The binder covers an exposed β-strand edge and the neighbouring helices and loops of a bacterial RNA cytidine acetyltransferase NAT10/TcmA helicase domain-containing protein. This 66-residue minibinder pairs its first strand with that edge and lays its first helix alongside. All structures and binding outcomes here are computed, and none is measured.

Target: MLGRDLAMALDPVELAREAGFEPDVWQTRFLRSAGSRVLLNCSRQAGKSTMAATLAVHTALYEPGSLVLLLSPSLRQSQELFKKAIACYRTTGDSVPASTESALRIELENSSRIVSLPGKEDTVRGFSGVKLLVVDEAARVPGDLYFAVRPMLAVSRGRLLALSTPFGTRGGGMTLGAPKSPGNATK

Starting binder: QRKKEEKENFKKAAKWLLNLGDDDDDDDGDDKFVVFNFTDDEVEYDSFSNREEFLAYVDRRLREMQ

Folding the sequences together gives this model.
Amino acid sequence: MLGRDLAMALDPVELAREAGFEPDVWQTRFLRSAGSRVLLNCSRQAGKSTMAATLAVHTALYEPGSLVLLLSPSLRQSQELFKKAIACYRTTGDSVPASTESALRIELENSSRIVSLPGKEDTVRGFSGVKLLVVDEAARVPGDLYFAVRPMLAVSRGRLLALSTPFGTRGGGMTLGAPKSPGNATK
Amino acid sequence: QRKKEEKENFKKAAKWLLNLGDDDDDDDGDDKFVVFNFTDDEVEYDSFSNREEFLAYVDRRLREMQ
């Protein structure tokens, strides 16, 4: 019991395994990254939302009192990203019970919170001290939000994780998958 | 069309990193920039110690996208 919690606290990859997925080499490097400003520029099928959700839960569980803020371009996307975080929490966070849960917000008994919001200035007001800021589809979240969120990160010396797709979000409904094309690299 | 959109999306996403790390009197050692580019099974990992290095990377990447 204590050994498993310690392993997850020391290594987000162990938390991912407990949540039911095995990170590959680049996912492992990402989860173990200590960068304060991280850009994850990958296709929808690469699991970037799952990995962002993993880091969100890891932060909330193991940094008591932390605030994790998830910004998405729309309410629907905020709901989907939050569902991934909650699914991860339900399988990994039994040692830190939730005190409040709603459709876009969870508060834990260690005073940590994960809050998912559509990227609009009026929705982000009232928060201070963000330990992890995830900007989902960063190319489509309005850039004027920089000025609203910058002081929130500075107060807590928080991390930024920006998620982006090399192609437009319009292709998201017709996901091609990421099939291997081993012999025909045209780089 | 698609190449132009990809370039603009990368530029906008990179601006989040550039604009949120900017302090008056900042110690650039506090802001480590990390980029994972994963498209069609190609994964590149790049790490930069300060904003100037990251900006140079962004400029180079934008030129490579046309």
């Amino acid at each position: 019991m204590l050994g498993r919690d310690l392993a997850m606290a020391l290594d987000p990859v162990e938390l991912a395994r407990e949540a039911g997925f095995e990170p590959d080499v680049w996912q492992t490097r990402f989860l173990r990254s200590a960068g304060s400003r991280v850009l994850l520029n990958c296709s929808r099928q690469a699991g970037k939302s799952t990995m962002a959700a993993t880091l969100a839960v890891h932060t909330a569980l193991y940094e008591p009192g932390s605030l994790v803020l998830l910004l998405s371009p729309s309410l629907r996307q905020s709901q989907e990203l939050f569902k991934k975080a909650i699914a991860c929490y339900r399988t990994t966070g039994d040692s830190v019970p939730a005190s409040t849960e709603s459709a876009l917000r969870i508060e834990l008994e260690n005073s940590s919170r994960i809050v998912s919001l559509p990227g609009k200035e009026d929705t982000v007001r009232g928060f201070s001290g963000v330990k992890l800021l995830v900007v989902d589809e960063a190319a489509r979240v309005p850039g004027d939000l920089y000025f609203a969120v910058r002081p929130m990160l500075a107060v807590s010396r928080g991390r930024l994780l920006a998620l982006s797709t090399p192609f437009g979000t319009r292709g998201g409904g017709m996901t091609l998958g990421a099939p291997k094309s081993p012999g025909n690299a045209t780089k | 069309q698609r190449k132009k959109e990809e370039k603009e999306n990368f530029k906008k996403a990179a601006k989040w990193l550039l604009n949120l790390g900017d302090d008056d009197d900042d110690d650039d050692g506090d802001d480590k920039f990390v980029v994972f580019n994963f498209t069609d099974d190609e994964v590149e990992y790049d790490s930069f110690s300060n904003r100037e290095e990251f900006l140079a990377y962004v400029d180079r990447r934008l030129r490579e996208m046309q």

Each mutant carries replacements in the binder and is compared with the reference, the best design so far.

## Mutant 1

What's the verdict on K12Y, L20F, D30Q and E42D?

Prediction: Neutral, with binding about unchanged.

Binder Phe20 keeps leucine's hold on target Tyr146, Leu153 and Leu160 but loses Val149 and Arg150, so the larger ring brings no evident gain. Binder Tyr12 meets target Ala139 as lysine did, while positions 30 and 42 make no lasting contact.

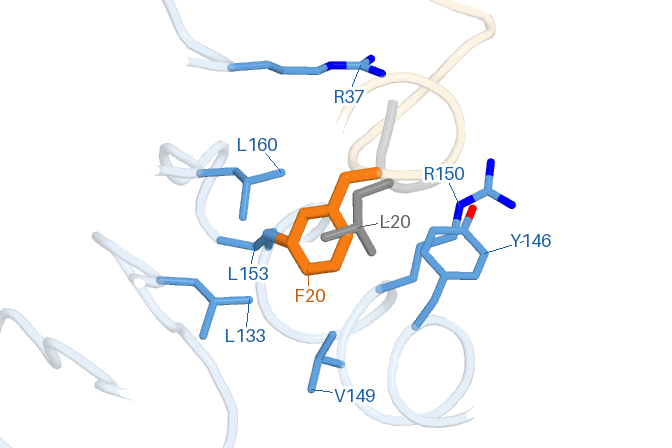
L20F near target Tyr146, Leu153 and Leu160, with the old side chain gray, the new one orange and target residues blue. These views use one predicted model apiece and draw its polar contacts as dashes; some don't hold up in repeat predictions, and the text doesn't count them.

## Mutant 2

Is the E6A, D22P mutant a stronger or weaker binder than the reference?

Prediction: Neither, about on par.

Binder Ala6 still touches target Pro166 and adds Phe167, which binder Arg2 releases, suggesting that the glutamate's charge is dispensable. Binder Pro22 settles against target Arg37.

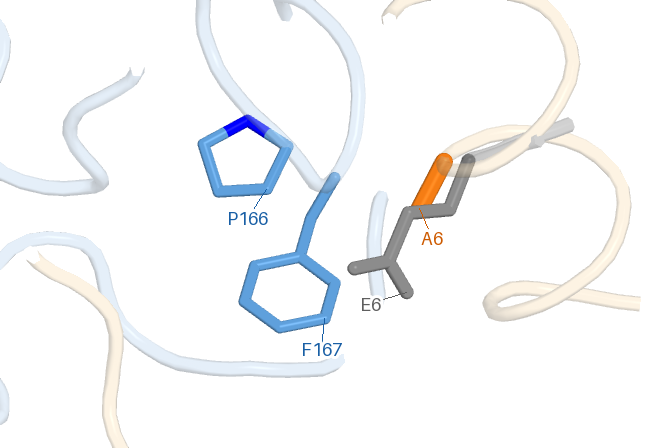
E6A beside target Pro166 and Phe167.

## Mutant 3

Do E6G and K15R weaken binding?

Prediction: No, it is roughly equivalent.

The binder shifts. Its Gly6 leaves target Pro166 and only grazes Phe167, which its Arg2 loses, so this patch seems forgiving. Position 15 still just brushes target Tyr146.

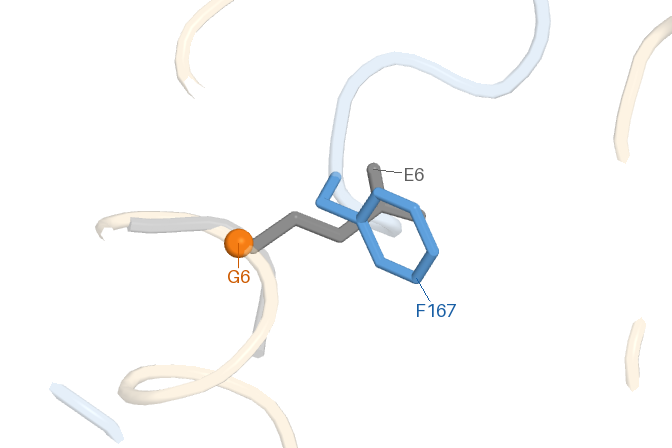
E6G near target Phe167, with the old binder laid onto the new pose.

## Mutant 4

How do A13Q, N19R, K32R and F38L fare?

Prediction: Unfavourably, with weaker binding.

Binder Gln13 hydrogen-bonds to target Ser164, but the pose moves, possibly to fit its longer side chain. Binder Leu38 loses target Ala46 and a backbone bond to Ser43. Binder Arg19 moves a backbone bond from target Arg150 to Tyr146, while Arg32 preserves the strand pairing.

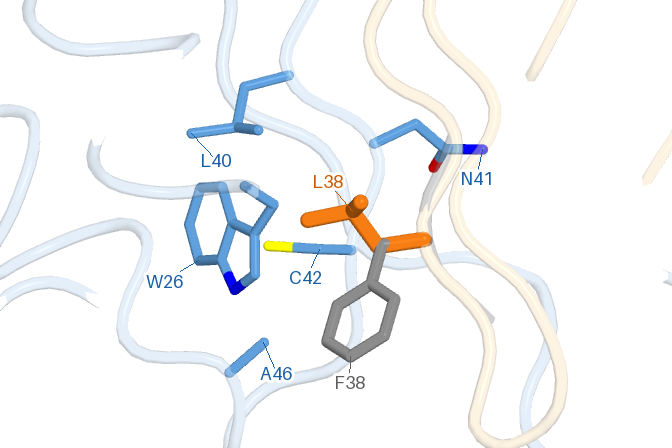
F38L among target Trp26, Cys42 and Ala46.

## Mutant 5

Do W16L, D22Y, F36W and Y45E make a stronger or weaker binder?

Prediction: Much weaker.

Binder Leu16 cannot reproduce tryptophan's hydrogen bond to the target's Ala138 backbone, and it loses target Val141 and Leu145. That loss is a plausible cause, though not isolated. Binder Trp36 loses target Val38, Glu45 forms a salt bridge with target Arg29, and Tyr22 remains peripheral.

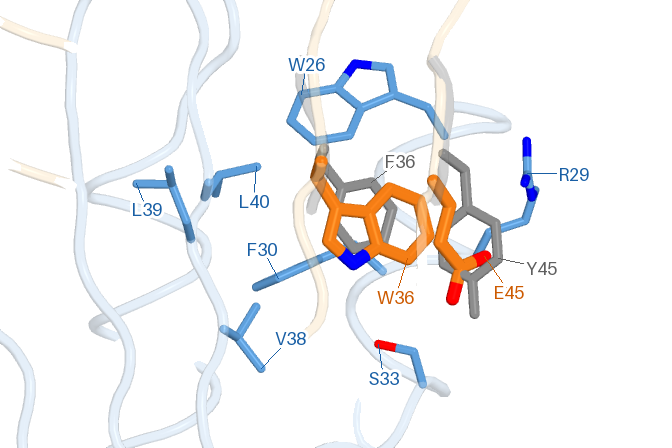
F36W and Y45E near target Arg29, Phe30 and Leu40.

## Mutant 6

Would L17A and V35K make this a weaker binder?

Prediction: Yes, far weaker.

No reliable bound arrangement emerges. In the reference, binder Leu17 lies against target Arg37, Val38, Leu39 and Leu160, and binder Val35 also covers Leu39. Alanine could leave a cavity and lysine could bury a charge, so either may be responsible.

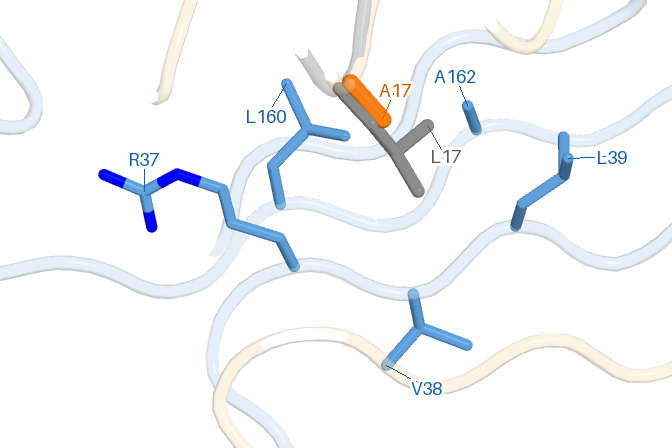
L17A with target Arg37, Val38, Leu39 and Leu160.

## Mutant 7

What's the verdict on K15E, G21S, F38A and V43E?

Prediction: Favourable, as binding improves.

Binder Ala38 loses target Ala46 but retains Trp26, Cys42 and the backbone bonds to Asn41 and Ser43, so a ring appears unnecessary. Binder Glu43 still touches target Trp26 and adds a salt bridge to target Arg44. Binder Glu15 and Ser21 make only glancing contact. The credit cannot be divided, and all four carry forward in the new reference.

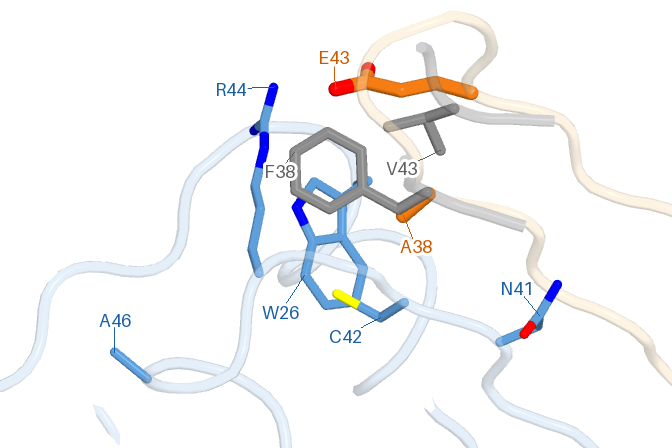
F38A and V43E near target Trp26, Cys42 and Arg44.

## Mutant 8

Is the L17F, E43Q mutant stronger or weaker than this reference?

Prediction: Weaker by a wide margin.

Binder Phe17 reaches further, to target Ala162, but binder Leu20 loses target Leu153 and its backbone bond to Arg37. The ring may be wedging the helix away. Binder Gln43 also gives up the salt bridge to target Arg44.

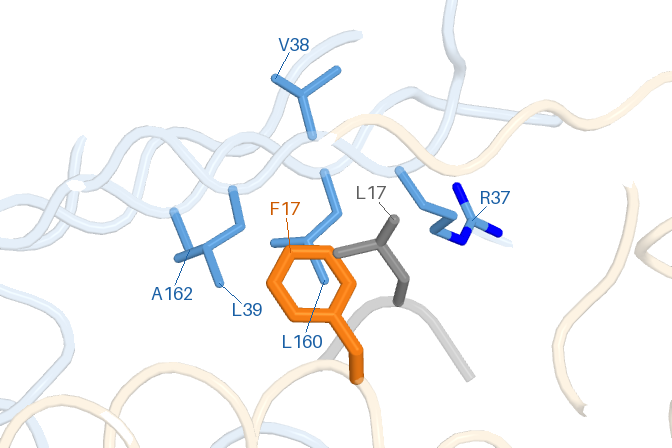
L17F among target Arg37, Leu39, Leu160 and Ala162.

## Mutant 9

Do K32T and F36I weaken binding?

Prediction: No, they strengthen it.

Binder Thr32 keeps the strand pairing and adds a hydrogen bond to the target's Ser36 backbone. Binder Ile36 trades target Arg29 and Ser33 for Trp26, keeping Phe30 and Leu40. Both new residues are β-branched, which generally suits a strand and may steady this one. Both carry forward in the new reference.

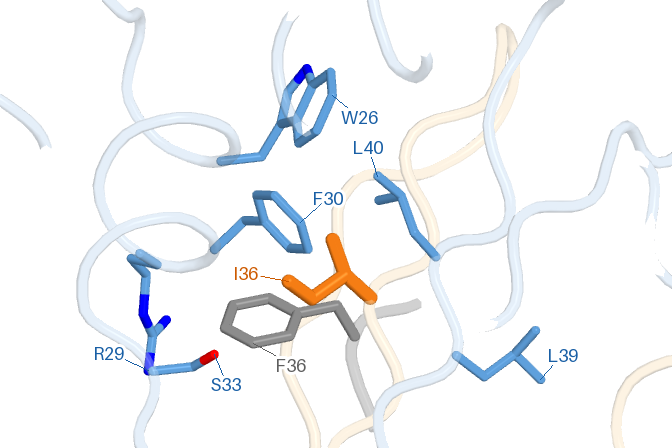
F36I among target Trp26, Phe30 and Leu40.

## Mutant 10

What comes of D30G and D31E?

Prediction: Binding is essentially unchanged.

Binder Gly30 forfeits a salt bridge to target Arg157. Binder Glu31 keeps the bridge to target Arg37 but loses a hydrogen bond to Ser36. These loop interactions seem to add little, perhaps because water competes for them.

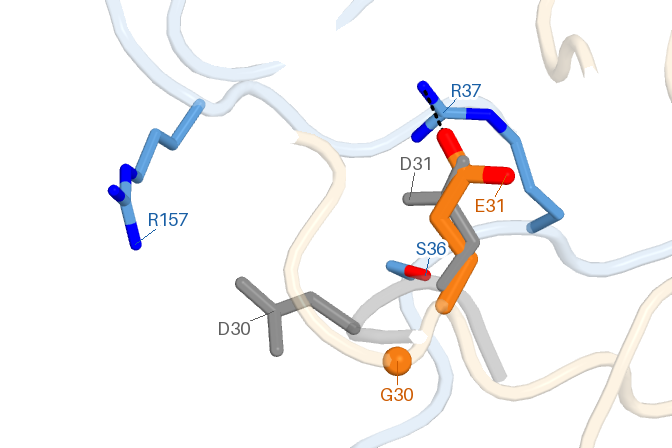
D30G and D31E near target Ser36, Arg37 and Arg157.

## Mutant 11

Is binding stronger or weaker with S21T, D22E, I36V and E43M?

Prediction: Neither, about level with the reference.

Binder Thr21 hydrogen-bonds to target Arg37, and binder Glu22 pairs with target Arg150. These gains may be offset as the smaller Val36 loses target Phe30 and the binder's helix loses bonds to target Thr165 and Gly168. Binder Met43 touches target Trp26 as glutamate did.

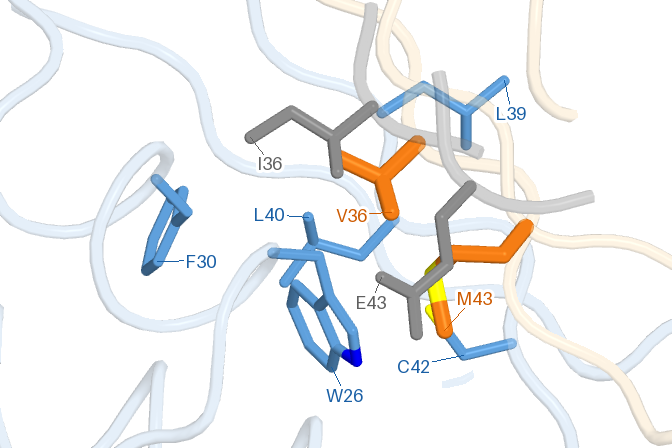
I36V and E43M near target Trp26, Phe30 and Leu40.

## Mutant 12

Do R2E, E6R, S21M and R61W cost binding strength?

Prediction: Yes, a great deal.

Binder Glu2 keeps target Phe167, while binder Arg6 loses it and retains Pro166. Hydrogen bonds from binder Glu5 to target Gly168 and from binder Thr32 to target Ser36 disappear. The binder's Met21 and Trp61 hardly reach the target. These modest changes do not explain so large a drop.

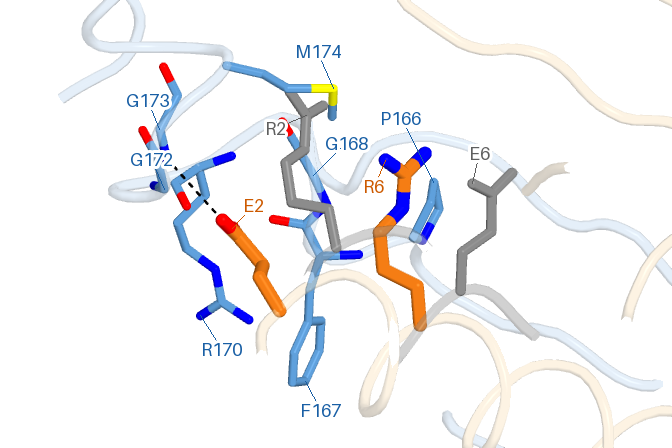
R2E and E6R near target Pro166, Phe167 and Gly168.

## Mutant 13

What's the verdict on F10A, L17M, N19V and E43A?

Prediction: Very unfavourable, with much weaker binding.

Binder Ala10 leaves target Leu39 for Phe167, and binder Met17 loses target Leu160, probably loosening the helix's hydrophobic grip. The binder's Val19 and Ala43 keep their contacts with target Tyr146 and Trp26, respectively.

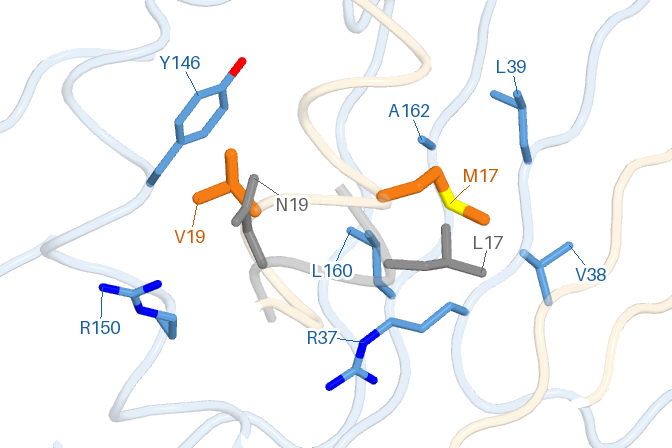
L17M and N19V near target Leu39, Tyr146 and Leu160.

## Mutant 14

Do E5L, E6D, L17V and R61L give a stronger or weaker binder?

Prediction: Weaker.

The shorter Val17 loses target Val38 and Leu39, suggesting an underfilled site. Binder Leu5 cannot make glutamate's hydrogen bond to target Gly168, although binder Asp6 gains one to the target's Phe167 backbone. Binder Leu61 stays clear of the interface.

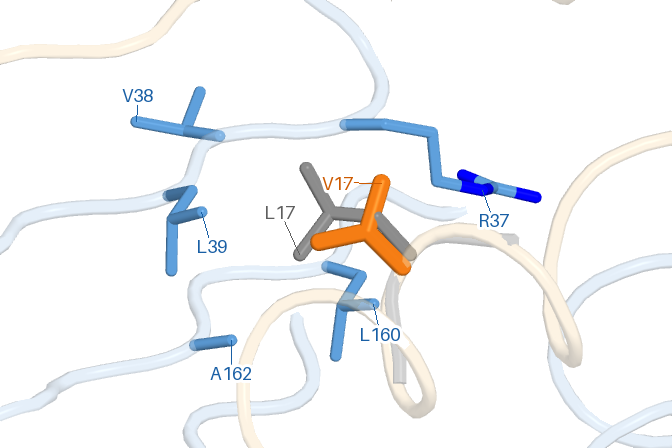
L17V near target Val38, Leu39 and Leu160.

## Mutant 15

Does binding weaken with E5F and F10N?

Prediction: Yes, it does.

The polar Asn10 loses target Leu39, as does binder Ala13, which may leave that hydrophobic side chain poorly covered. Binder Phe5 still rests against target Phe167 but lacks the hydrogen bond to Gly168.

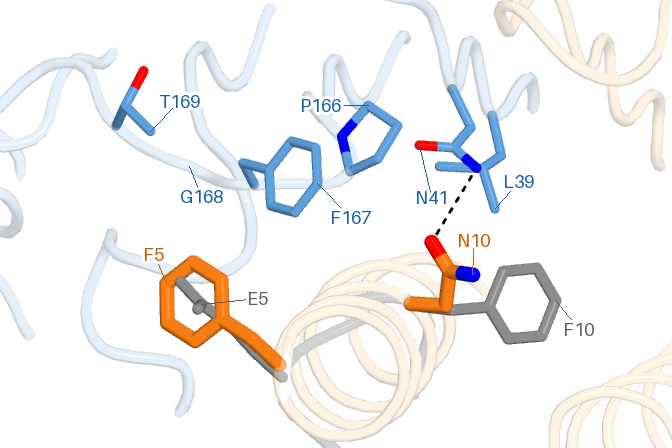
E5F and F10N near target Leu39, Phe167 and Gly168.

## Mutant 16

How do F10L and N19V fare?

Prediction: Neutral, with similar binding.

Binder Leu10 only skims target Leu39, yet seems adequate, perhaps because it remains bulky and hydrophobic. Binder Val19 keeps target Tyr146, which gains a hydrogen bond from binder Glu15. N19V therefore looks an unlikely cause of mutant 13's decline.

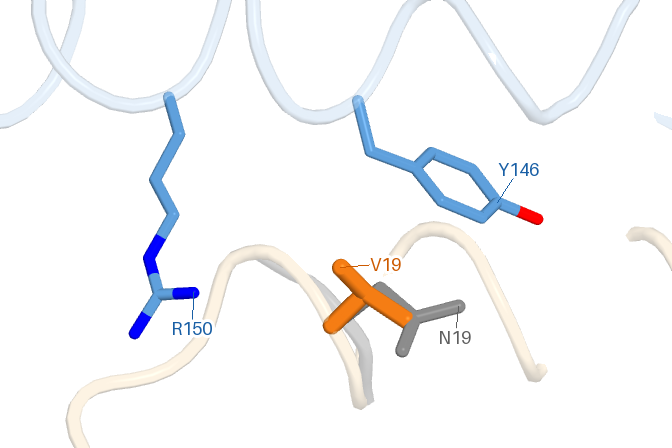
N19V beside target Tyr146 and Arg150.

## Mutant 17

Is the L17H, N37R mutant a stronger or weaker binder?

Prediction: Weaker than the reference.

Binder His17 reaches target Ala162 and hydrogen-bonds to the target's Val38 backbone. As in mutant 8, however, binder Leu20 loses target Leu153 and its bond to Arg37, again suggesting that a ring fits badly. Binder Arg37 preserves the hydrogen bond to target Asn41.

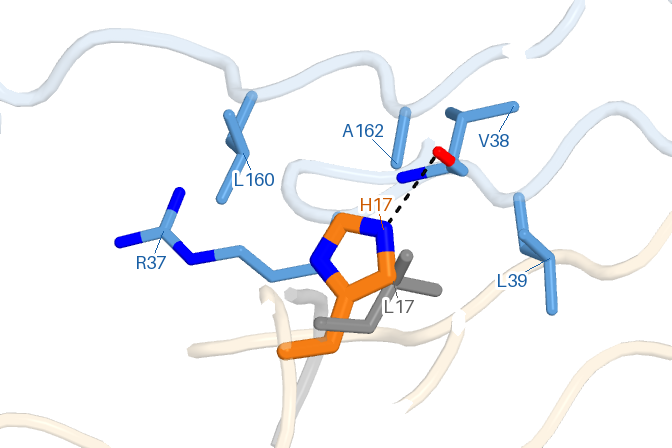
L17H among target Val38, Leu39, Leu160 and Ala162.

## Mutant 18

Do R2Q and E6D weaken binding?

Prediction: No, it stays comparable.

Binder Gln2 makes only faint contact with target Phe167, while binder Asp6 hydrogen-bonds to that residue's backbone. The helix loses bonds to target Thr165 and Gly168, so this end appears able to exchange polar contacts cheaply.

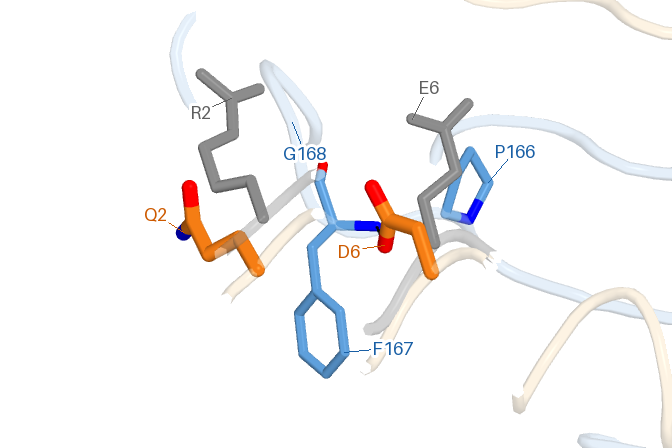
R2Q and E6D near target Pro166, Phe167 and Gly168.

## What the target wants

The best design is mutant 9, which carries K15E, G21S, K32T, F36I, F38A and V43E. It has a confidently modelled interface and is predicted to bind better than the starting design.

Final binder: QRKKEEKENFKKAAEWLLNLSDDDDDDDGDDTFVVINATDDEEEYDSFSNREEFLAYVDRRLREMQ

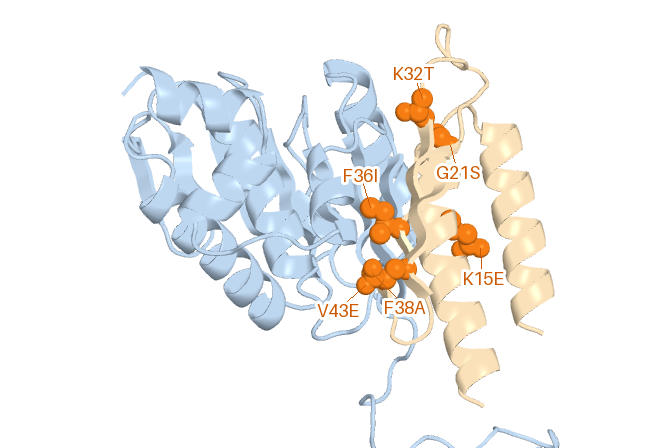
The final complex, with the target pale blue, the binder pale orange and side chains that differ from the start as orange spheres.

The predictions favor a binder strand, positions 32 to 38, paired with the target's backbone from Ser36 to Ser43. Threonine at 32, valine at 35, isoleucine or valine at 36 and alanine at 38 suit it, with the last two positions meeting target Trp26.

On the binder's helix, they favor a bulky hydrophobic residue at 10 near target Leu39, tryptophan at 16 beside target Ala138 and Tyr146, and leucine at 17 against target Leu39 and Leu160. Leucine or phenylalanine serves at 20. Every mutant that replaces Leu17 is predicted to bind less well, although each carries other replacements too.

The predictions argue against shrinking binder position 16, putting a ring or a shorter side chain at 17, using a small or polar residue at 10, or placing a charge at 35. The binder's loops and the start of its helix tolerate more variety, but extra polar contacts there bring no clear predicted gain.